The target is the LexA repressor DNA-binding domain-containing protein from Peptoclostridium.

Target sequence: MYGRSCEEYCSETLRSDMIVFIRECQSMGYCPSRKEIGAKVGRAPSVVNKHLHRMANDGVLELKGVRRIEFL

Starting nanobody (VHH) binder, numbered sequentially along the chain: QVKLQQSGGGLVQPGGSLRLSCAASESISSADGMGWYRQAPGNQRELVATILRSGGTLYADSVKGRFTISRDNAKNTVYLQMNNLEPGDTAVYYCNLERLDSRGNLERYWGQGTQVTVSS

All structures and outcomes described here are computed predictions, not measurements.

## Step 1: R108N

R108N changes an arginine in the binder's CDR3 that forms a salt bridge with target Glu24. In silico, R108N should sharply lower affinity for the target. The variant cannot be placed on the target with confidence, probably because asparagine has neither the reach nor the positive charge to pair with Glu24. The starting design remains the incumbent.

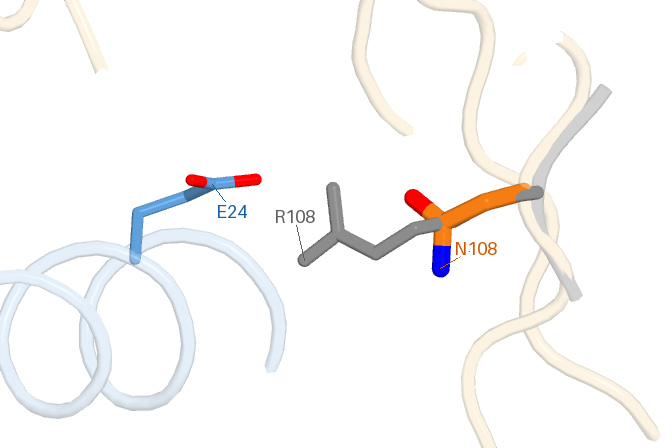
R108N beside target Glu24, with the old side chain in gray, the new one in orange and the target in blue. Dashes in these pictures mark polar contacts in a single prediction; the text counts only contacts that most of the models share.

## Step 2: L106I/E107L

L106I/E107L changes neighbors in CDR3: Leu106 rests against target Arg23, while Glu107 has no lasting contact. For this variant, predicted affinity for the target rises relative to the incumbent.

Ile106 still rests against Arg23, Leu107 has no steady partner, and binder Leu52 gains contact with target Phe21. The contacts at the replaced positions do not explain the gain, and neither replacement can be credited alone. Both are carried forward.

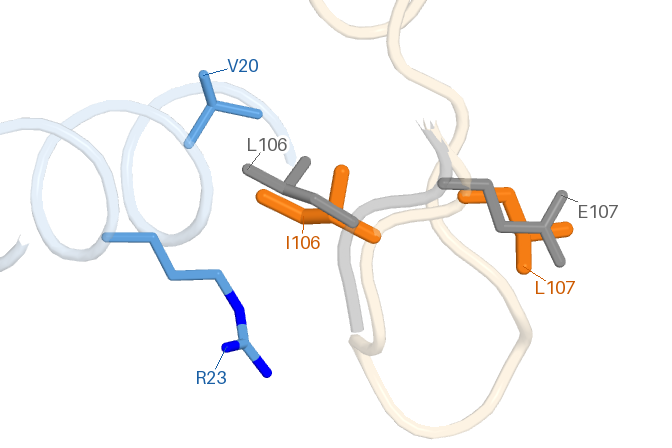
L106I/E107L with target Val20 and Arg23.

## Step 3: T57Y/L100S

T57Y/L100S alters Thr57 in CDR2, whose backbone hydrogen-bonds to target Lys40, and Leu100 in CDR3, which covers Ser16, Ile19 and Val20 on a target helix. Relative to the incumbent, the pair greatly weakens the predicted association.

No reliable binding mode emerges. Serine probably leaves a largely nonpolar patch uncovered, although the bulky tyrosine may also contribute. Neither replacement is kept.

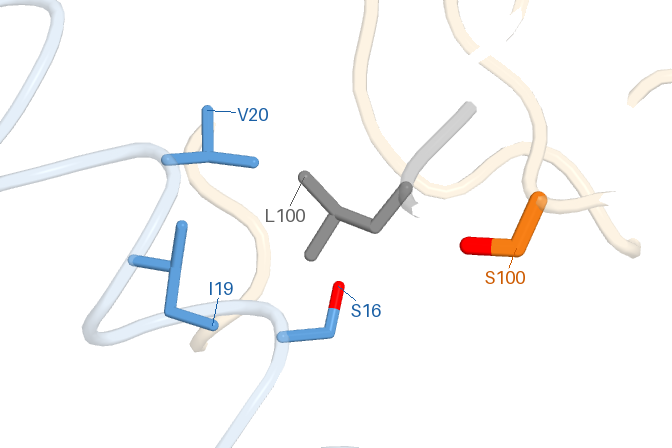
L100S laid onto the incumbent's pose, with target Ser16, Ile19 and Val20.

## Step 4: G56S

G56S adds a small polar side chain at a CDR2 position with no persistent target contact. In silico, G56S should raise affinity for the target.

Ser56 grazes target Lys40, and binder Arg53 now leans on target Ser16. So light a touch may not be the whole explanation; serine could also steady the loop, being less flexible than glycine. The variant becomes the incumbent.

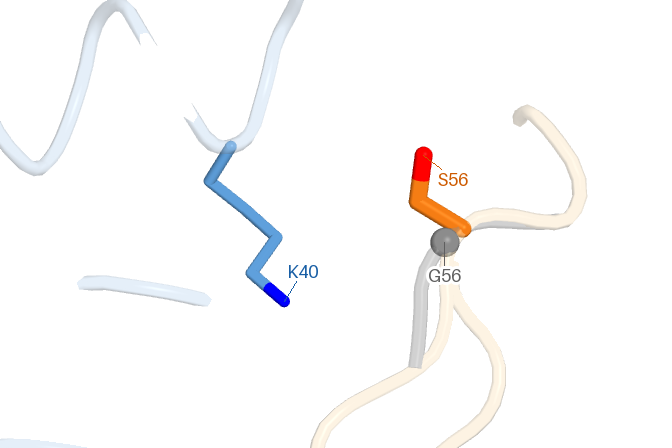
G56S with target Lys40.

## Step 5: L58Y

L58Y replaces a CDR2 leucine that sits against target Phe21 and Met28. For the L58Y variant, predicted affinity falls far below that of the incumbent.

The modelled complex is too uncertain to show new contacts. This hydrophobic patch likely suits leucine better than a larger, rigid ring with a polar tip. Leu58 stays.

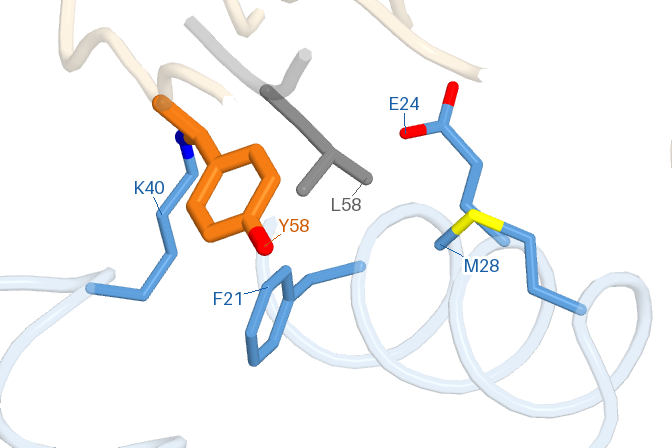
L58Y with target Phe21, Glu24, Met28 and Lys40.

## Step 6: L52V

L52V shortens a CDR2 side chain that contacts target Asp17, Val20 and Lys40. Relative to the incumbent, L52V severely weakens the modelled association.

The variant has no dependable placement on the target. Valine is still hydrophobic, so its shorter reach or its branching near the backbone is the likely problem. The incumbent is unchanged.

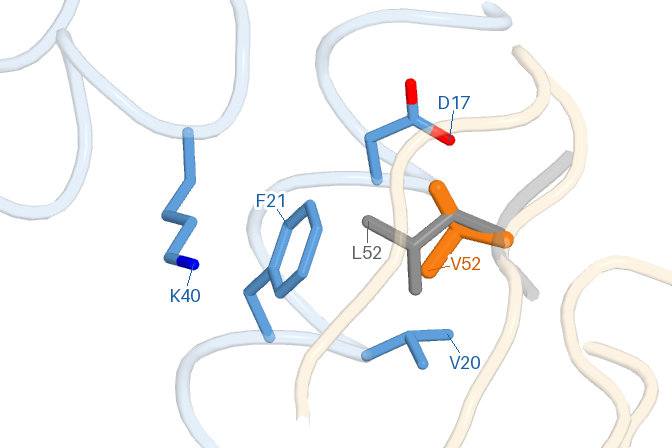
L52V with target Asp17, Val20, Phe21 and Lys40.

## Step 7: E98I

E98I replaces a CDR3 glutamate that lies close to target Glu24. In silico, E98I should raise affinity for the target.

Ile98 settles against target Val20, and binder Thr50 now both contacts Glu24 and hydrogen-bonds to it. The replacement plausibly helps in two ways, removing repulsion between negative charges and adding a nonpolar partner for the valine. E98I joins the incumbent.

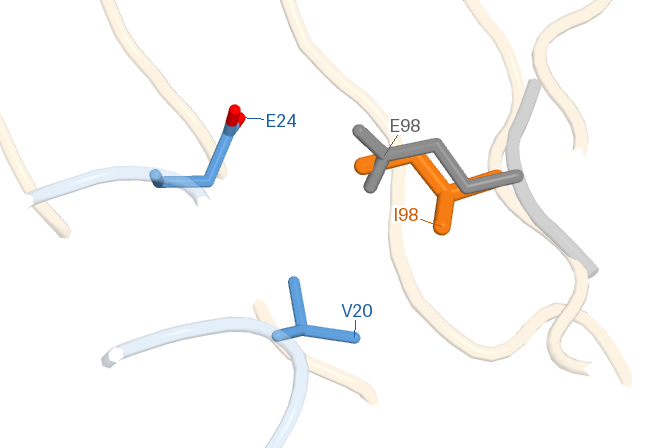
E98I with target Val20 and Glu24.

## Step 8: L52V alongside Ile98

L52V is now made in a binder carrying Ile98, where Leu52 touches target Asp17, Val20, Phe21 and Lys40. For this variant, predicted affinity falls relative to the incumbent.

Val52 keeps Asp17 and Val20 but misses Phe21 and Lys40, which supports the idea that reach matters here. Binder Leu58 picks up target Cys25, while binder Arg53 loses target Ser16 and binder Ser102 loses its backbone hydrogen bond to target Arg15. The penalty is milder than in step 6, perhaps because Ile98 helps hold the complex together. Leu52 is retained.

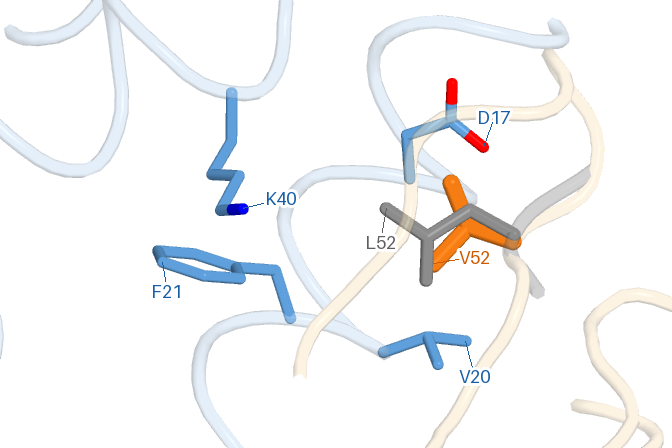
L52V in the Ile98 background, with target Asp17, Val20, Phe21 and Lys40.

## Step 9: D101M

D101M puts methionine in place of a CDR3 aspartate that only brushes target Arg15. Relative to the incumbent, D101M leaves the predicted association about the same.

Met101 finds no stable partner. Binder Tyr37 gains a hydrogen bond to target Ser27, while binder Arg53, Leu100 and Ser102 lose their contacts with target Ser16, Val20 and Arg15, respectively. Position 101 seems too peripheral for its side chain to matter much. The replacement is not kept.

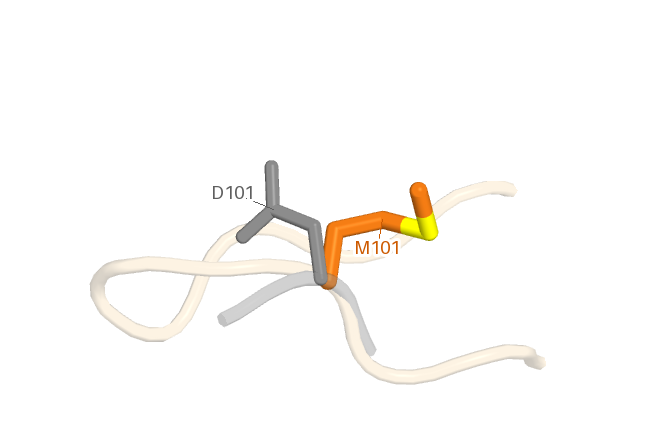
D101M, with no target residue near enough to draw.

## Step 10: N105D

N105D puts a negative charge on a CDR3 residue in glancing contact with target Arg23 and Leu72. In silico, N105D should not appreciably alter affinity for the target.

Asp105 forms a salt bridge with Arg23. A charge pair at the edge of an interface often gains little more than it costs to displace water from the charges, which may be the case here. The incumbent keeps Asn105.

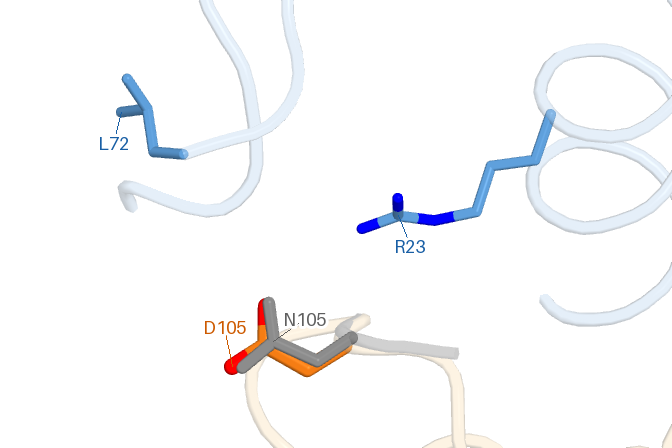
N105D with target Arg23 and Leu72.

## Step 11: R108G

R108G removes the binder side chain that forms the salt bridge with target Glu24. For the R108G variant, computed affinity falls relative to the incumbent.

Gly108 makes no lasting contact. Binder Thr50 no longer lies snugly against Glu24, and binder Ser102 loses its bond to target Arg15, though binder Arg103 gains a hydrogen bond to the backbone of target Gly59. As in step 1, the missing salt bridge is the likely cause. The smaller drop could reflect either glycine or the replacements adopted since. Arg108 stays.

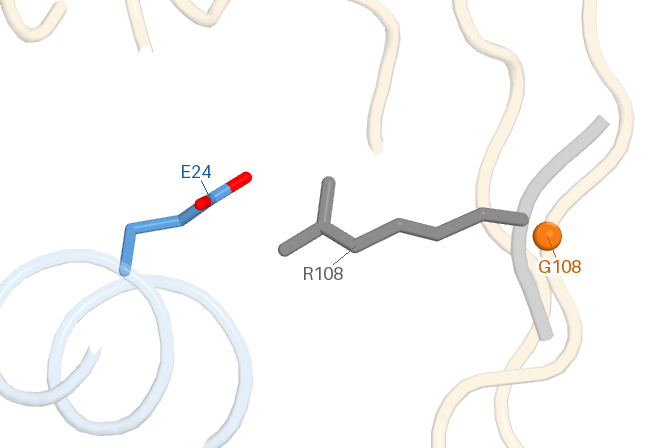
R108G with target Glu24.

## Step 12: D32F/R108T

D32F/R108T changes Asp32 in CDR1, which hydrogen-bonds to target Ser16, together with the binder arginine that pairs with target Glu24. Relative to the incumbent, the pair greatly weakens the predicted association.

No trustworthy complex is obtained. Threonine cannot form the salt bridge, and phenylalanine may crowd the target helix, but their effects cannot be separated. Both are dropped.

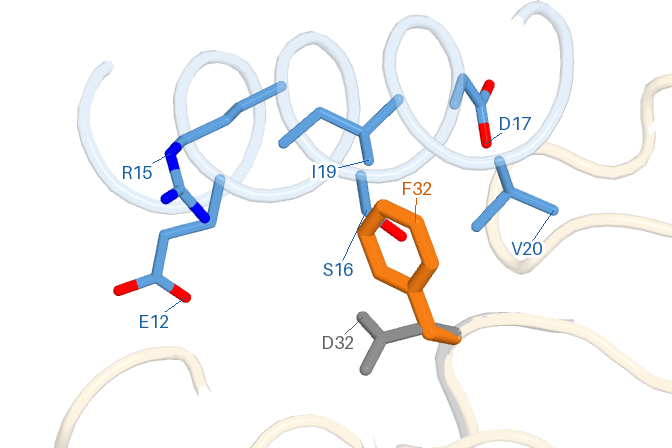
D32F laid onto the incumbent's pose, with target Glu12, Arg15, Ser16, Asp17, Ile19 and Val20.

## Step 13: L52V/L100Y

L52V/L100Y alters two binder leucines: Leu52 meets target Asp17, Val20, Phe21 and Lys40, and Leu100 meets target Ser16, Ile19 and Val20. In silico, the pair should lower affinity for the target by a large margin.

The variant's position on the target is unresolved. L52V alone does less harm to this same incumbent in step 8, so tyrosine probably adds a penalty, perhaps through its bulk. The incumbent stands.

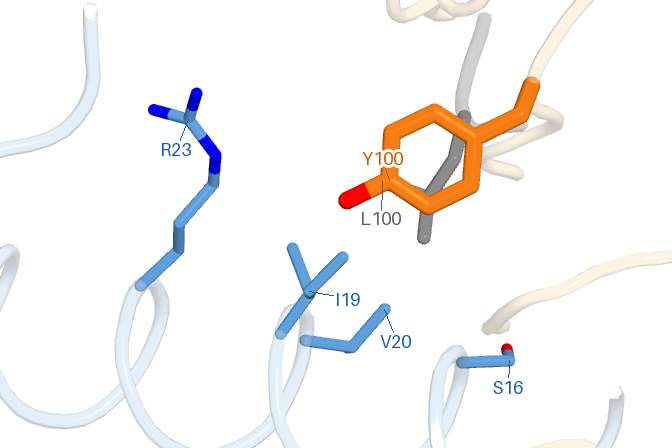
L100Y laid onto the incumbent's pose, with target Ser16, Ile19, Val20 and Arg23.

## Step 14: D32F/T50L

D32F/T50L replaces two polar binder residues: Asp32 hydrogen-bonds to target Ser16, and Thr50 in CDR2 lies against target Glu24 and hydrogen-bonds to it. For this variant, predicted affinity falls steeply relative to the incumbent.

Phe32 and Leu50 touch the same partners but lose the hydrogen bonds. Binder Arg53, Leu58 and Ser102 also lose contact with target Ser16, Glu24 and Arg15, respectively. Covering polar groups with larger, greasy side chains is a plausible cost, though neither replacement is tested alone. Neither is kept.

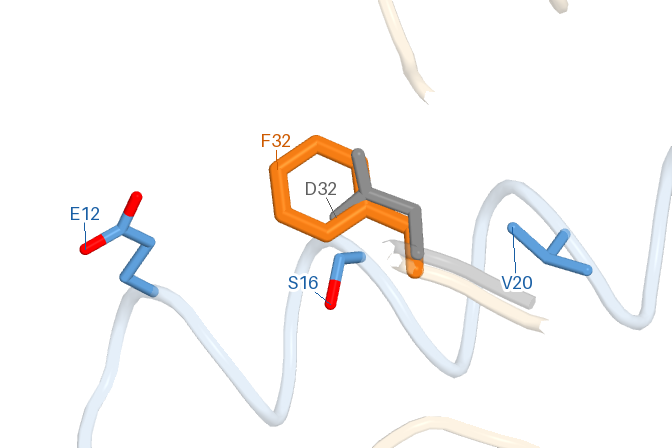
D32F with target Glu12, Ser16 and Val20.

## Step 15: D101G

D101G removes the binder aspartate side chain that skims target Arg15. Relative to the incumbent, D101G makes little difference to the modelled association.

Gly101 has no steady contact, and binder Ser102 loses its backbone bond to Arg15. Together with step 9, this suggests that neither the aspartate nor that bond contributes much. The incumbent is unchanged.

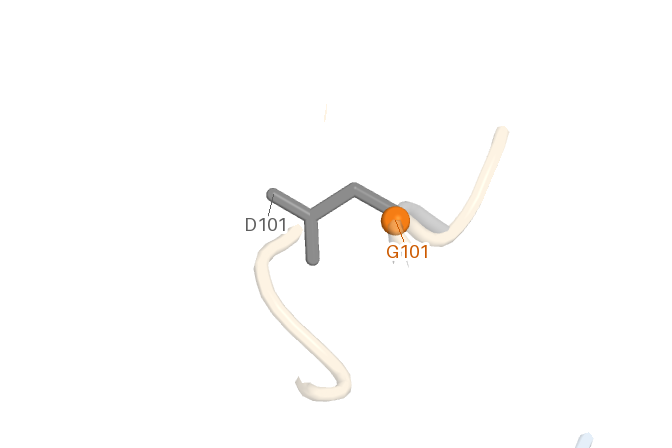
D101G, with no target residue close enough to show.

## Step 16: D32G/R103K

D32G/R103K changes binder Asp32, the hydrogen-bond partner of target Ser16, and Arg103 in CDR3, which lightly touches target Arg15, Gly59 and Val60. In silico, the pair should leave affinity for the target about level.

Gly32 grazes target Ser16 and Val20, and Lys103 just reaches Val60. Binder Tyr37 now rests on target Glu24, while binder Arg53 and Ser102 lose their contacts with Ser16 and Arg15. Unless lysine compensates, the Asp32 hydrogen bond appears dispensable. The losses in steps 12 and 14 would then owe more to phenylalanine's bulk or to the accompanying replacements. The pair is not adopted.

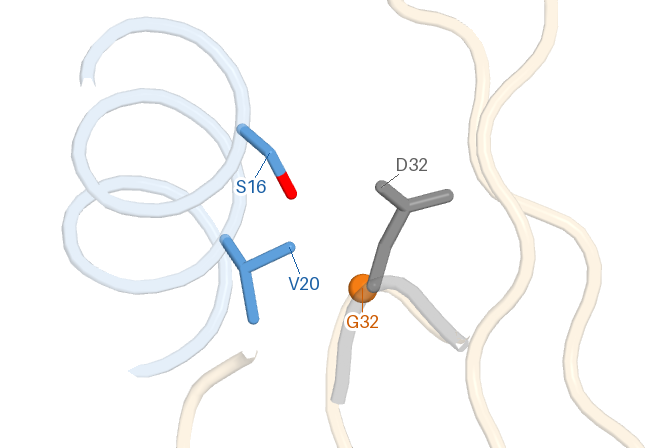
D32G with target Ser16 and Val20.

## The final design

The best design overall is the incumbent from step 7, carrying G56S/E98I/L106I/E107L. Its predicted binding is far better than that of the starting design, and its interface is modelled with confidence.

Final sequence: QVKLQQSGGGLVQPGGSLRLSCAASESISSADGMGWYRQAPGNQRELVATILRSGSTLYADSVKGRFTISRDNAKNTVYLQMNNLEPGDTAVYYCNLIRLDSRGNILRYWGQGTQVTVSS

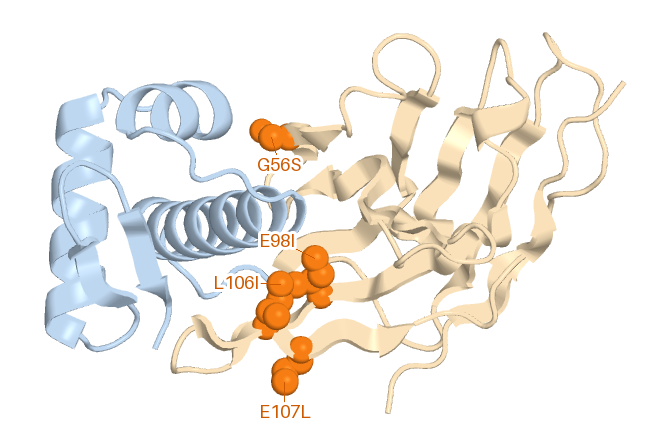
The final complex, with the target in pale blue, the binder in pale orange and the side chains that differ from the start as orange spheres.

## What the target wants from a binder

The predictions favor medium-sized aliphatic side chains along the target helix that carries Ile19, Val20, Phe21 and Met28. Binder Leu52, Leu58, Ile98 and Leu100 supply them, supported by framework Leu47. Ile106, against target Arg23, is favored together with Leu107.

Around target Glu24, they favor a positive charge and hydrogen-bond donors: binder Arg108 for the salt bridge, with Tyr37 and Thr50 alongside. In CDR2, Arg53 and Ser54 hydrogen-bond to target Asp17, and the Thr57 backbone to target Lys40. Serine is preferred to glycine at binder position 56, where it bonds to the Lys40 backbone in the final model.

The predictions argue against an acid at binder position 98, valine at 52, tyrosine at 58 and any tested replacement of Arg108. Serine or tyrosine at 100, tyrosine at 57, phenylalanine at 32 and leucine at 50 are suspect, though each appears only in a pair. The replacements tried at 101, 103 and 105 bring no clear predicted gain, even when they add a salt bridge.